# Shaping a minibinder for a MIP18 family-like domain

How can a small helical protein grip a surface where acidic side chains, exposed backbone and greasy groups lie side by side? Covering nonpolar atoms is usually favorable, but each polar group that loses its water needs a new partner. That is the problem posed by this loop-rich site on a MIP18 family-like domain-containing protein from Planctomycetota.

Target sequence: MSDETTPQADPTTTPEATQGPDQEDILTALKAVKDPEIGVNIVDLGLIYAVQTREGEVDVEMTLTTPACPAGPQILGEATQVIESLQGVSKANVKLVMSPPWSPDRMSEDARDELGMF

Starting binder, 91 residues: SSFIIERIREFLRYIREQLRNYEDYDSEVAERFFERLLRVLRLSGSEEELRKFAAGRPEALKDPQAFTHFMLRANRFFRKLLRRRLRRASR

This is the structural model for those sequences.
Amino acid sequence: MSDETTPQADPTTTPEATQGPDQEDILTALKAVKDPEIGVNIVDLGLIYAVQTREGEVDVEMTLTTPACPAGPQILGEATQVIESLQGVSKANVKLVMSPPWSPDRMSEDARDELGMF
Amino acid sequence: SSFIIERIREFLRYIREQLRNYEDYDSEVAERFFERLLRVLRLSGSEEELRKFAAGRPEALKDPQAFTHFMLRANRFFRKLLRRRLRRASR
Repeated sequence: MSDETTPQADPTTTPEATQGPDQEDILTALKAVKDPEIGVNIVDLGLIYAVQTREGEVDVEMTLTTPACPAGPQILGEATQVIESLQGVSKANVKLVMSPPWSPDRMSEDARDELGMF
Repeated sequence: SSFIIERIREFLRYIREQLRNYEDYDSEVAERFFERLLRVLRLSGSEEELRKFAAGRPEALKDPQAFTHFMLRANRFFRKLLRRRLRRASR
């Protein structure tokens, strides 16, 4: 039978991967998660303090705009779900941290625009 | 009406000024903010929304972070209310 394995098409099609998403991919995915009280995504609000990846596991440390935020469990659950939906992720561990306290100066320029703060 | 729309715009500018100066928090600043909020709500908001914001007062005045969160909630609400009223006024 004819071999259908032809010469390599393109050097730029190097297989990318056996690796899962990097930190930037995780942050991009987290932009789908909004704080329902404020209506801005959690990355642009500056709620994500740390992202670490290891062999398909993702560890996230994040905070809330206030410790008593009633939407906290919902936000953490949505963050976990979004990360675990990424190809190459087997588990996401999203931890709520209270230090340092969140402040408005952590918000991105896009968040400030969305809130009408200019 | 244009009167109510302008009162909402004035209050939105006030919220943003307070958010820019969040480090200047004290209990008197927070009390004045709350008084102005309720005044604008009586002119422009529903009775249900007035009760919701009033019920949130103890938590909102607890500390600076809780107050900042409260201001962000108010900002979202009044931006939505302004958009709704501008749509009606364009008829």

All structures and binding outcomes here come from computation, with nothing measured. Each trial makes substitutions in the current lead, the best binder so far, and is compared with it.

## Trial 1: T68M and R73Y

On binder helix 4, T68 rests against target W102 and P104, while R73 forms a salt bridge with target E37. What happens when they become methionine and tyrosine?

Prediction: The variant is predicted to bind more weakly and is set aside. M68 keeps target P104 but loses W102, and Y73 touches target E37 without pairing charges. Threonine may fit beside the tryptophan better, though neither substitution is tested alone.

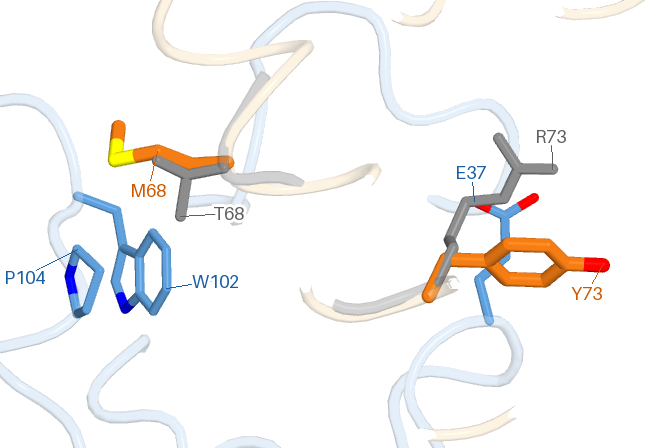
T68M and R73Y near target E37, W102 and P104, with old side chains gray, new ones orange and target residues blue. Dashes in these pictures mark polar contacts in a single prediction; only those that persist from model to model count as bonds in the text.

## Trial 2: Y22H, R73K and R76H

Binder loop residue Y22 touches target S103 and P104 and hydrogen-bonds to D105. On helix 4, R73 pairs with target E37, and R76 bonds to the target's P36 backbone. How do histidines at 22 and 76 fare with lysine at 73?

Prediction: Modelled binding is about the same, so the current lead stays. H22 loses target S103 and K73 lacks the salt bridge, while H76 lies along target E37 to G39 and bonds to the I38 backbone. Gains and losses may cancel.

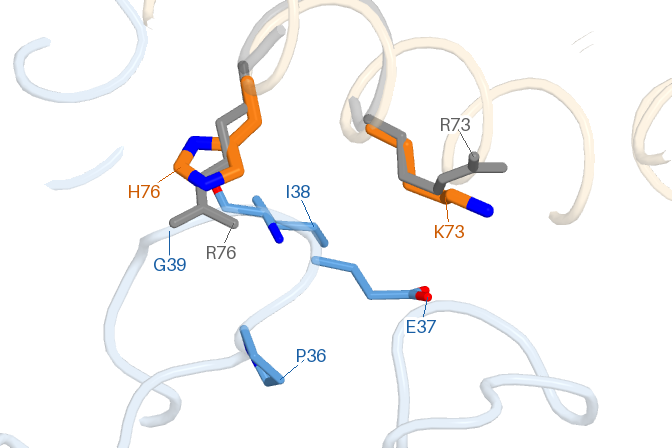
R76H and R73K beside target P36, E37, I38 and G39.

## Trial 3: R20F, D24N and R76H

Neither R20 on binder helix 1 nor D24 in the following loop has a steady target contact. What if they become phenylalanine and asparagine, while histidine again replaces R76 beside target P36, I38 and G39?

Prediction: This design is predicted to bind more tightly and becomes the current lead. F20 meets target R112 and H76 bonds to the target's I38 backbone, although helix 1 lets go of target M117. The added aromatic surface may help, but the credit belongs to the set.

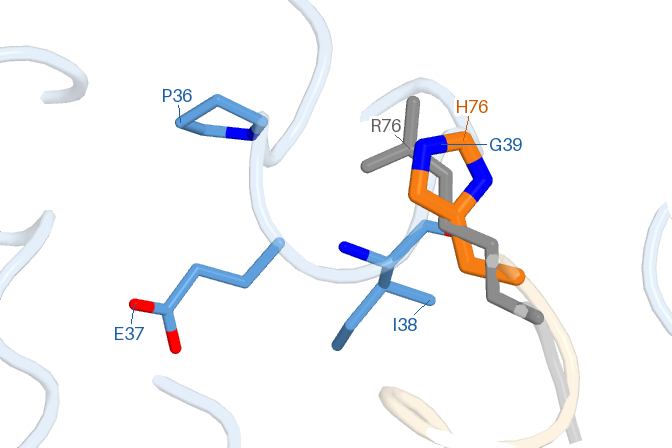
R76H with target residues P36 through G39.

## Trial 4: L12M, E59H and L86Y

Binder L12, on helix 1, touches target F118. E59 on helix 3 only grazes target A68, and L86 on helix 4 has no steady partner. Do methionine, histidine and tyrosine, respectively, make a difference?

Prediction: Computed binding is essentially unchanged, and nothing is carried forward. M12 still meets target F118, while H59 and Y86 make no lasting contact. One flexible nonpolar side chain seems to stand in for another at position 12.

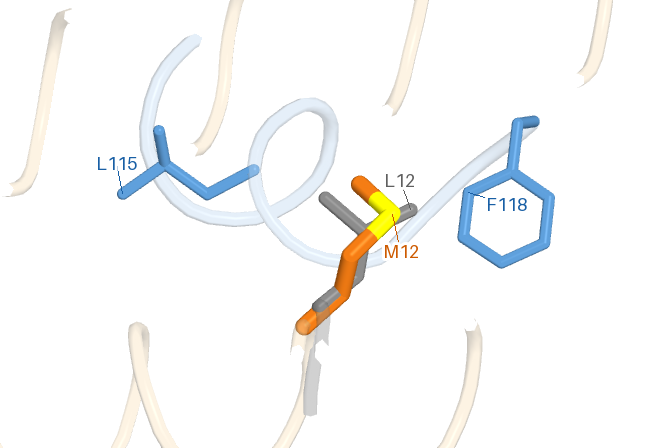
L12M near target L115 and F118.

## Trial 5: E59I, H69D, L72I and L86Y

On binder helix 4, H69 hydrogen-bonds to target E37 and T65, and L72 nestles among target I38, W102 and L115. What follows from aspartate at 69 and isoleucine at 72, together with the peripheral E59I and L86Y?

Prediction: The variant is predicted to bind far more weakly and is dropped. No reliable pose emerges, so new contacts are unknown. Aspartate could repel target E37, and the branching of isoleucine near its backbone could spoil the nonpolar fit.

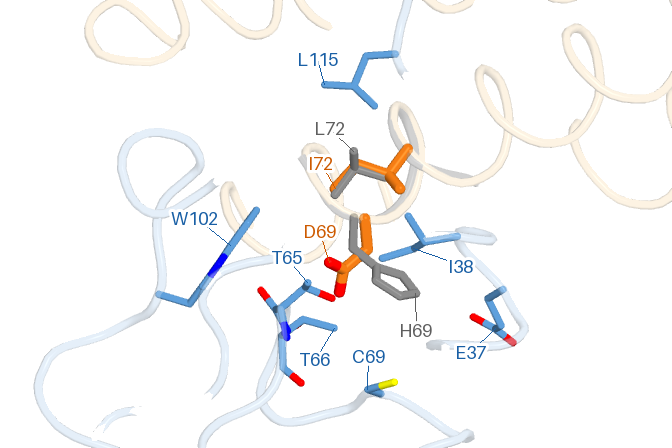
H69D and L72I laid onto the earlier design's pose, near target E37, I38, T65, W102 and L115.

## Trial 6: L12P, F20I and E23L

Binder L12 and F20 touch target F118 and R112, respectively, and loop residue E23 sits near the like charge of target D105. How does the binder respond to proline at 12, isoleucine at 20 and leucine at 23?

Prediction: Much weaker binding is predicted, leaving the current lead in place. P12 still reaches target F118, but I20 and L23 have no steady contacts. Proline lacks a backbone amide hydrogen and may destabilize helix 1, outweighing any relief of charge repulsion.

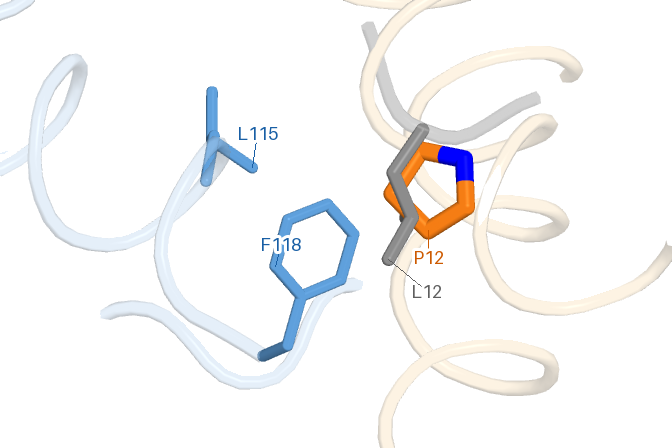
L12P beside target L115 and F118.

## Trial 7: R9L, Y22H, Q65T and A66Q

On binder helix 4, Q65 hydrogen-bonds to the target's T65 backbone and A66 brushes target T66. R9 on helix 1 touches target F118, and Y22 lies along target S103 to D105. What do these four substitutions do together?

Prediction: They yield a design predicted to bind more weakly, which is not kept. Binder T65 touches target W102 but loses the backbone bond, while Q66 bonds to target T66. L9 retains target F118, and H22 retains only target P104. Threonine may be too short to do glutamine's job.

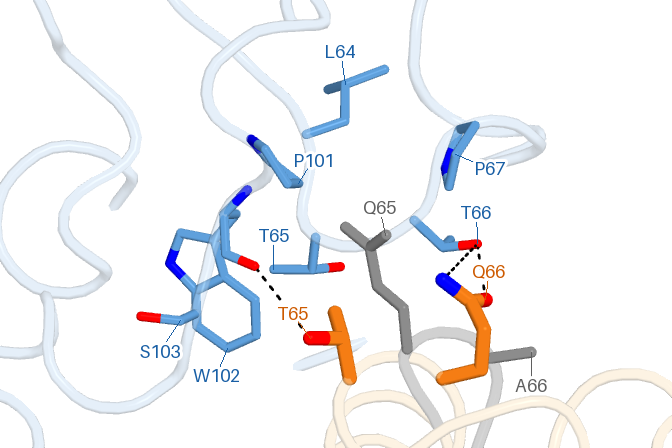
Q65T and A66Q near target T65, T66, P67 and W102.

## Trial 8: L19V and Y22H

L19 on binder helix 1 leans on target L115, and Y22 spans target S103, P104 and D105. What happens when both shrink, to valine and histidine?

Prediction: Tighter binding is predicted, and both substitutions enter the current lead. V19 reaches target P104 as well as L115, while H22 touches just P104. The smaller pair may settle more closely around that proline. Y22H has also appeared in unchanged and weaker variants, so its own contribution is uncertain.

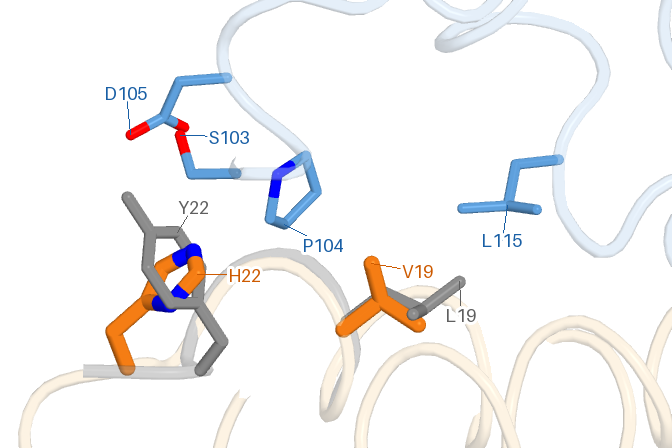
Y22H and L19V with target S103, P104, D105 and L115.

## Trial 9: A66L and H69V

Binder A66 skims target T66, while H69 hydrogen-bonds to target E37 and T65. How do nonpolar leucine and valine fare here?

Prediction: This pair is predicted to bind more weakly, so the current lead stands. L66 still only skims target T66. V69 contacts target T65, T66 and W102, but its side chain cannot hydrogen-bond. Those lost bonds probably matter, despite a new salt bridge between binder K52 and target E37.

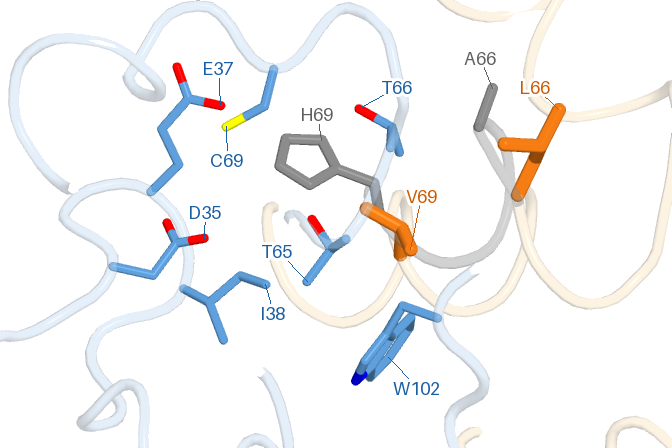
H69V and A66L near target E37, I38, T65, T66 and W102.

## Trial 10: R13I, L72F, R79N and R83N

Along binder helix 4, L72 sits among target I38, W102 and L115, R79 pairs with target E114, and R83 touches target F118. R13 on helix 1 grazes target G116. What if L72 grows to phenylalanine and these arginines turn neutral?

Prediction: Predicted binding is far weaker, and the set is discarded. F72 additionally reaches target M107 and M117, but the pose shifts and I13, N79 and N83 find no steady partners. Binder V19 and F20 both lose target P104. The ring may be too bulky, and the missing salt bridge may add to the cost.

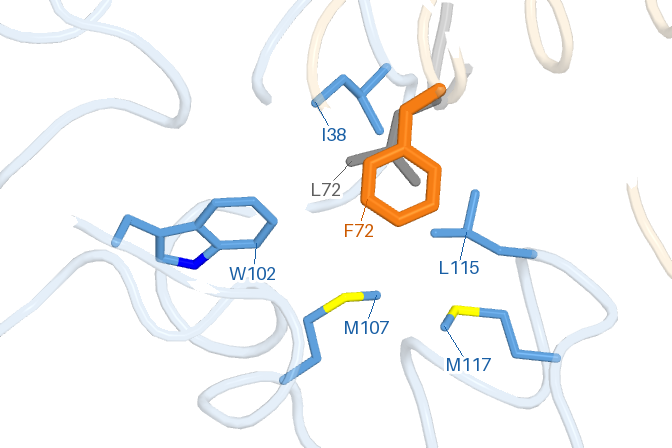
L72F among target I38, W102, M107, L115 and M117.

## Trial 11: V19S, Q65H and N75Q

Binder V19 touches target P104 and L115. On helix 4, Q65 and N75 bond to the target backbone at T65 and G116. What comes of serine, histidine and glutamine in their places?

Prediction: The design is predicted to bind much more weakly and goes no further. Without a dependable pose, contacts cannot explain why. Serine plausibly gives up nonpolar packing, while the other substitutions could misalign hydrogen bonds, which depend on reach and angle.

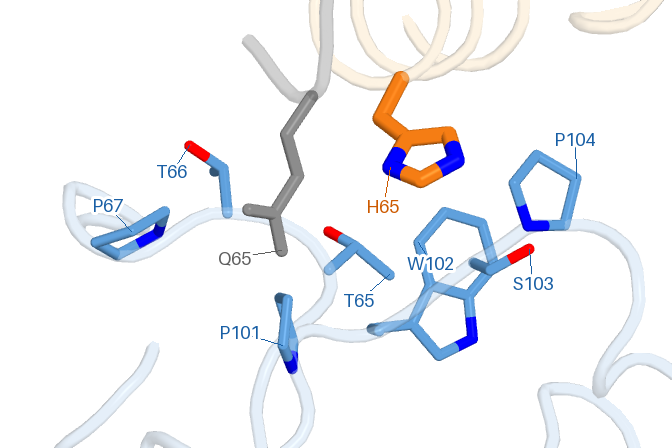
Q65H near target T65, T66, P67 and W102.

## Trial 12: Q65E and L82F

Binder Q65 bonds to the target's T65 backbone, and L82, farther along helix 4, touches target F118. What is the effect of glutamate at 65 and phenylalanine at 82?

Prediction: Computed binding weakens sharply, so neither is kept. E65 has no steady target contact, whereas F82 still meets target F118. This points toward position 65: glutamate resembles glutamine in shape, but it is charged and cannot donate a hydrogen bond to a backbone carbonyl.

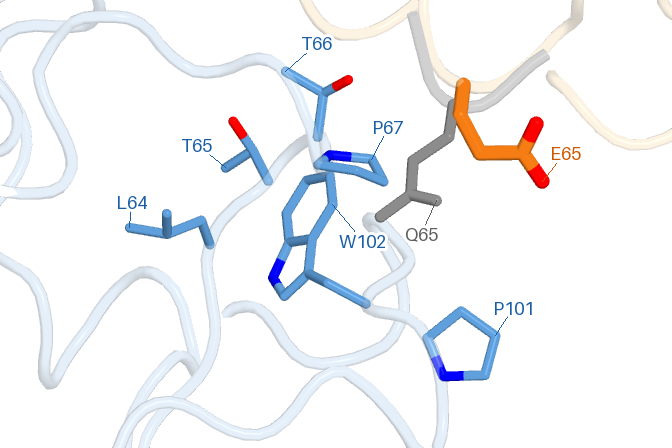
Q65E beside target L64, T65, T66 and P67.

## Trial 13: F20E and R73K

In the current lead, F20 contacts target P104, M107, R112 and L115, and R73 touches target E37 without a salt bridge. What if they become glutamate and lysine?

Prediction: The variant is predicted to bind about as tightly, and the current lead is retained. E20 merely brushes target F118, while K73 forms a salt bridge with target E37. Binder R16, V19 and L72 pick up target M117. These gains may offset the lost ring, which appears replaceable.

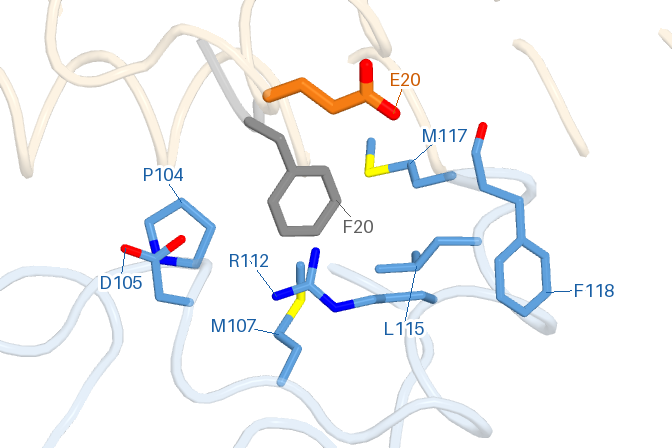
F20E near target P104, M107, R112, L115 and F118.

## Trial 14: R16I, E35R, R73K and R91Q

R16 on binder helix 1 bonds to the target backbone at R112 and L115, and R73 touches target E37. E35 on helix 2 and the terminal R91 have no steady target contacts. How does changing all four play out?

Prediction: The result is predicted to bind more tightly and takes over as the current lead. I16 gives up the backbone bonds but stays against target L115, K73 pairs charges with target E37, and binder L72 gains target M107. Nonpolar packing and the salt bridge may both contribute, though neither is isolated.

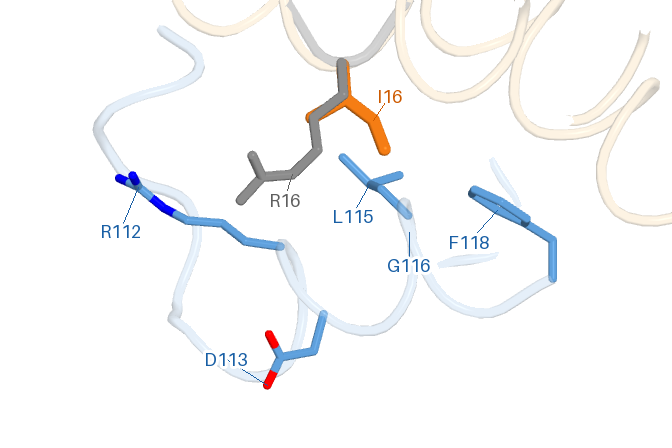
R16I near target R112, L115, G116 and F118.

## Trial 15: H22W, E23F and T68Y

Binder H22 now touches target P104 and bonds to D105, with binder E23 nearby. T68 rests on target W102 and P104. What happens with large aromatic side chains at all three positions?

Prediction: Far weaker binding is predicted, and the substitutions are left behind. The complex has no trustworthy pose. Crowding around target P104 is a reasonable guess, consistent with the weaker prediction for the earlier variant carrying M68.

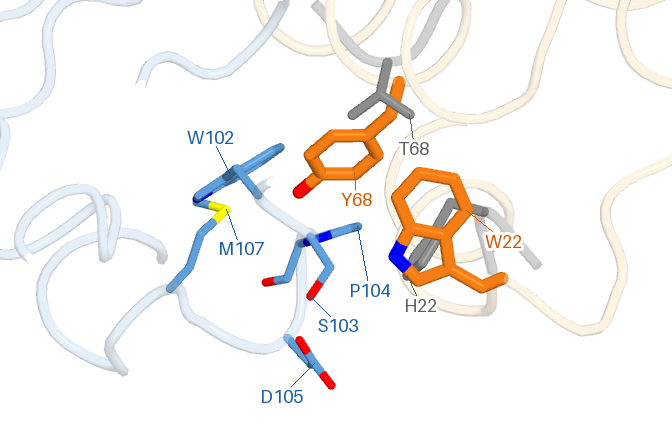
T68Y and H22W near target W102, S103, P104 and D105.

## Trial 16: R13Q, K73E and N75D

Binder R13 grazes target F118, K73 pairs with target E37, and N75 bonds to the target's L115 backbone. What follows from glutamine at 13 and acidic residues at 73 and 75?

Prediction: This variant is predicted to bind far more weakly, so the current lead holds. Its placement is too uncertain to assign contacts. E73 would probably repel target E37, and D75 lacks the amide that can donate a bond to the backbone.

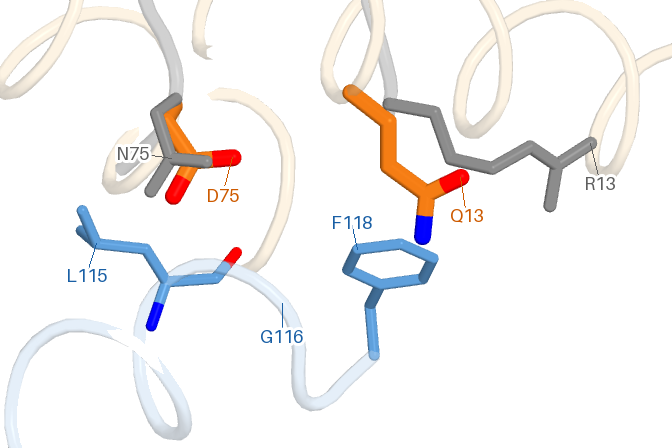
R13Q and N75D laid onto the earlier design's pose, beside target L115, G116 and F118.

## The resulting design

The best design overall comes from trial 14 and carries R16I, L19V, R20F, Y22H, D24N, E35R, R73K, R76H and R91Q. It is predicted to bind far more tightly than the starting binder, with a confidently modelled interface.

Final sequence: SSFIIERIREFLRYIIEQVFNHENYDSEVAERFFRRLLRVLRLSGSEEELRKFAAGRPEALKDPQAFTHFMLKANHFFRKLLRRRLRRASQ

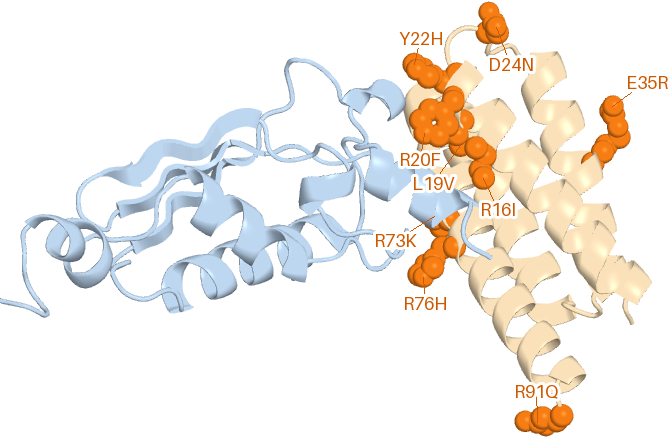
The final complex, with the target pale blue, the binder pale orange and side chains that differ from the start as orange spheres.

## What this target wants from a binder

Because substitutions come in groups, preferences at single positions are inferences. The predictions favor an interface carried by binder helix 4, with leucine at 72 against target I38, W102, M107 and L115, and a compact threonine at 68. Around these they favor hydrogen-bonding side chains: glutamine at 65, histidine at 69 and 76, and asparagine at 75. Positive residues at 73 and 79 complement target E37 and E114.

On helix 1 and its loop, the predictions favor modest nonpolar side chains at 12, 16 and 19, facing target F118, L115 and P104. Phenylalanine at 20 and histidine at 22 fit, though neither appears essential. They disfavor variants with acidic residues at 65, 69, 73 or 75, larger side chains at 68 or 72, or proline within helix 1.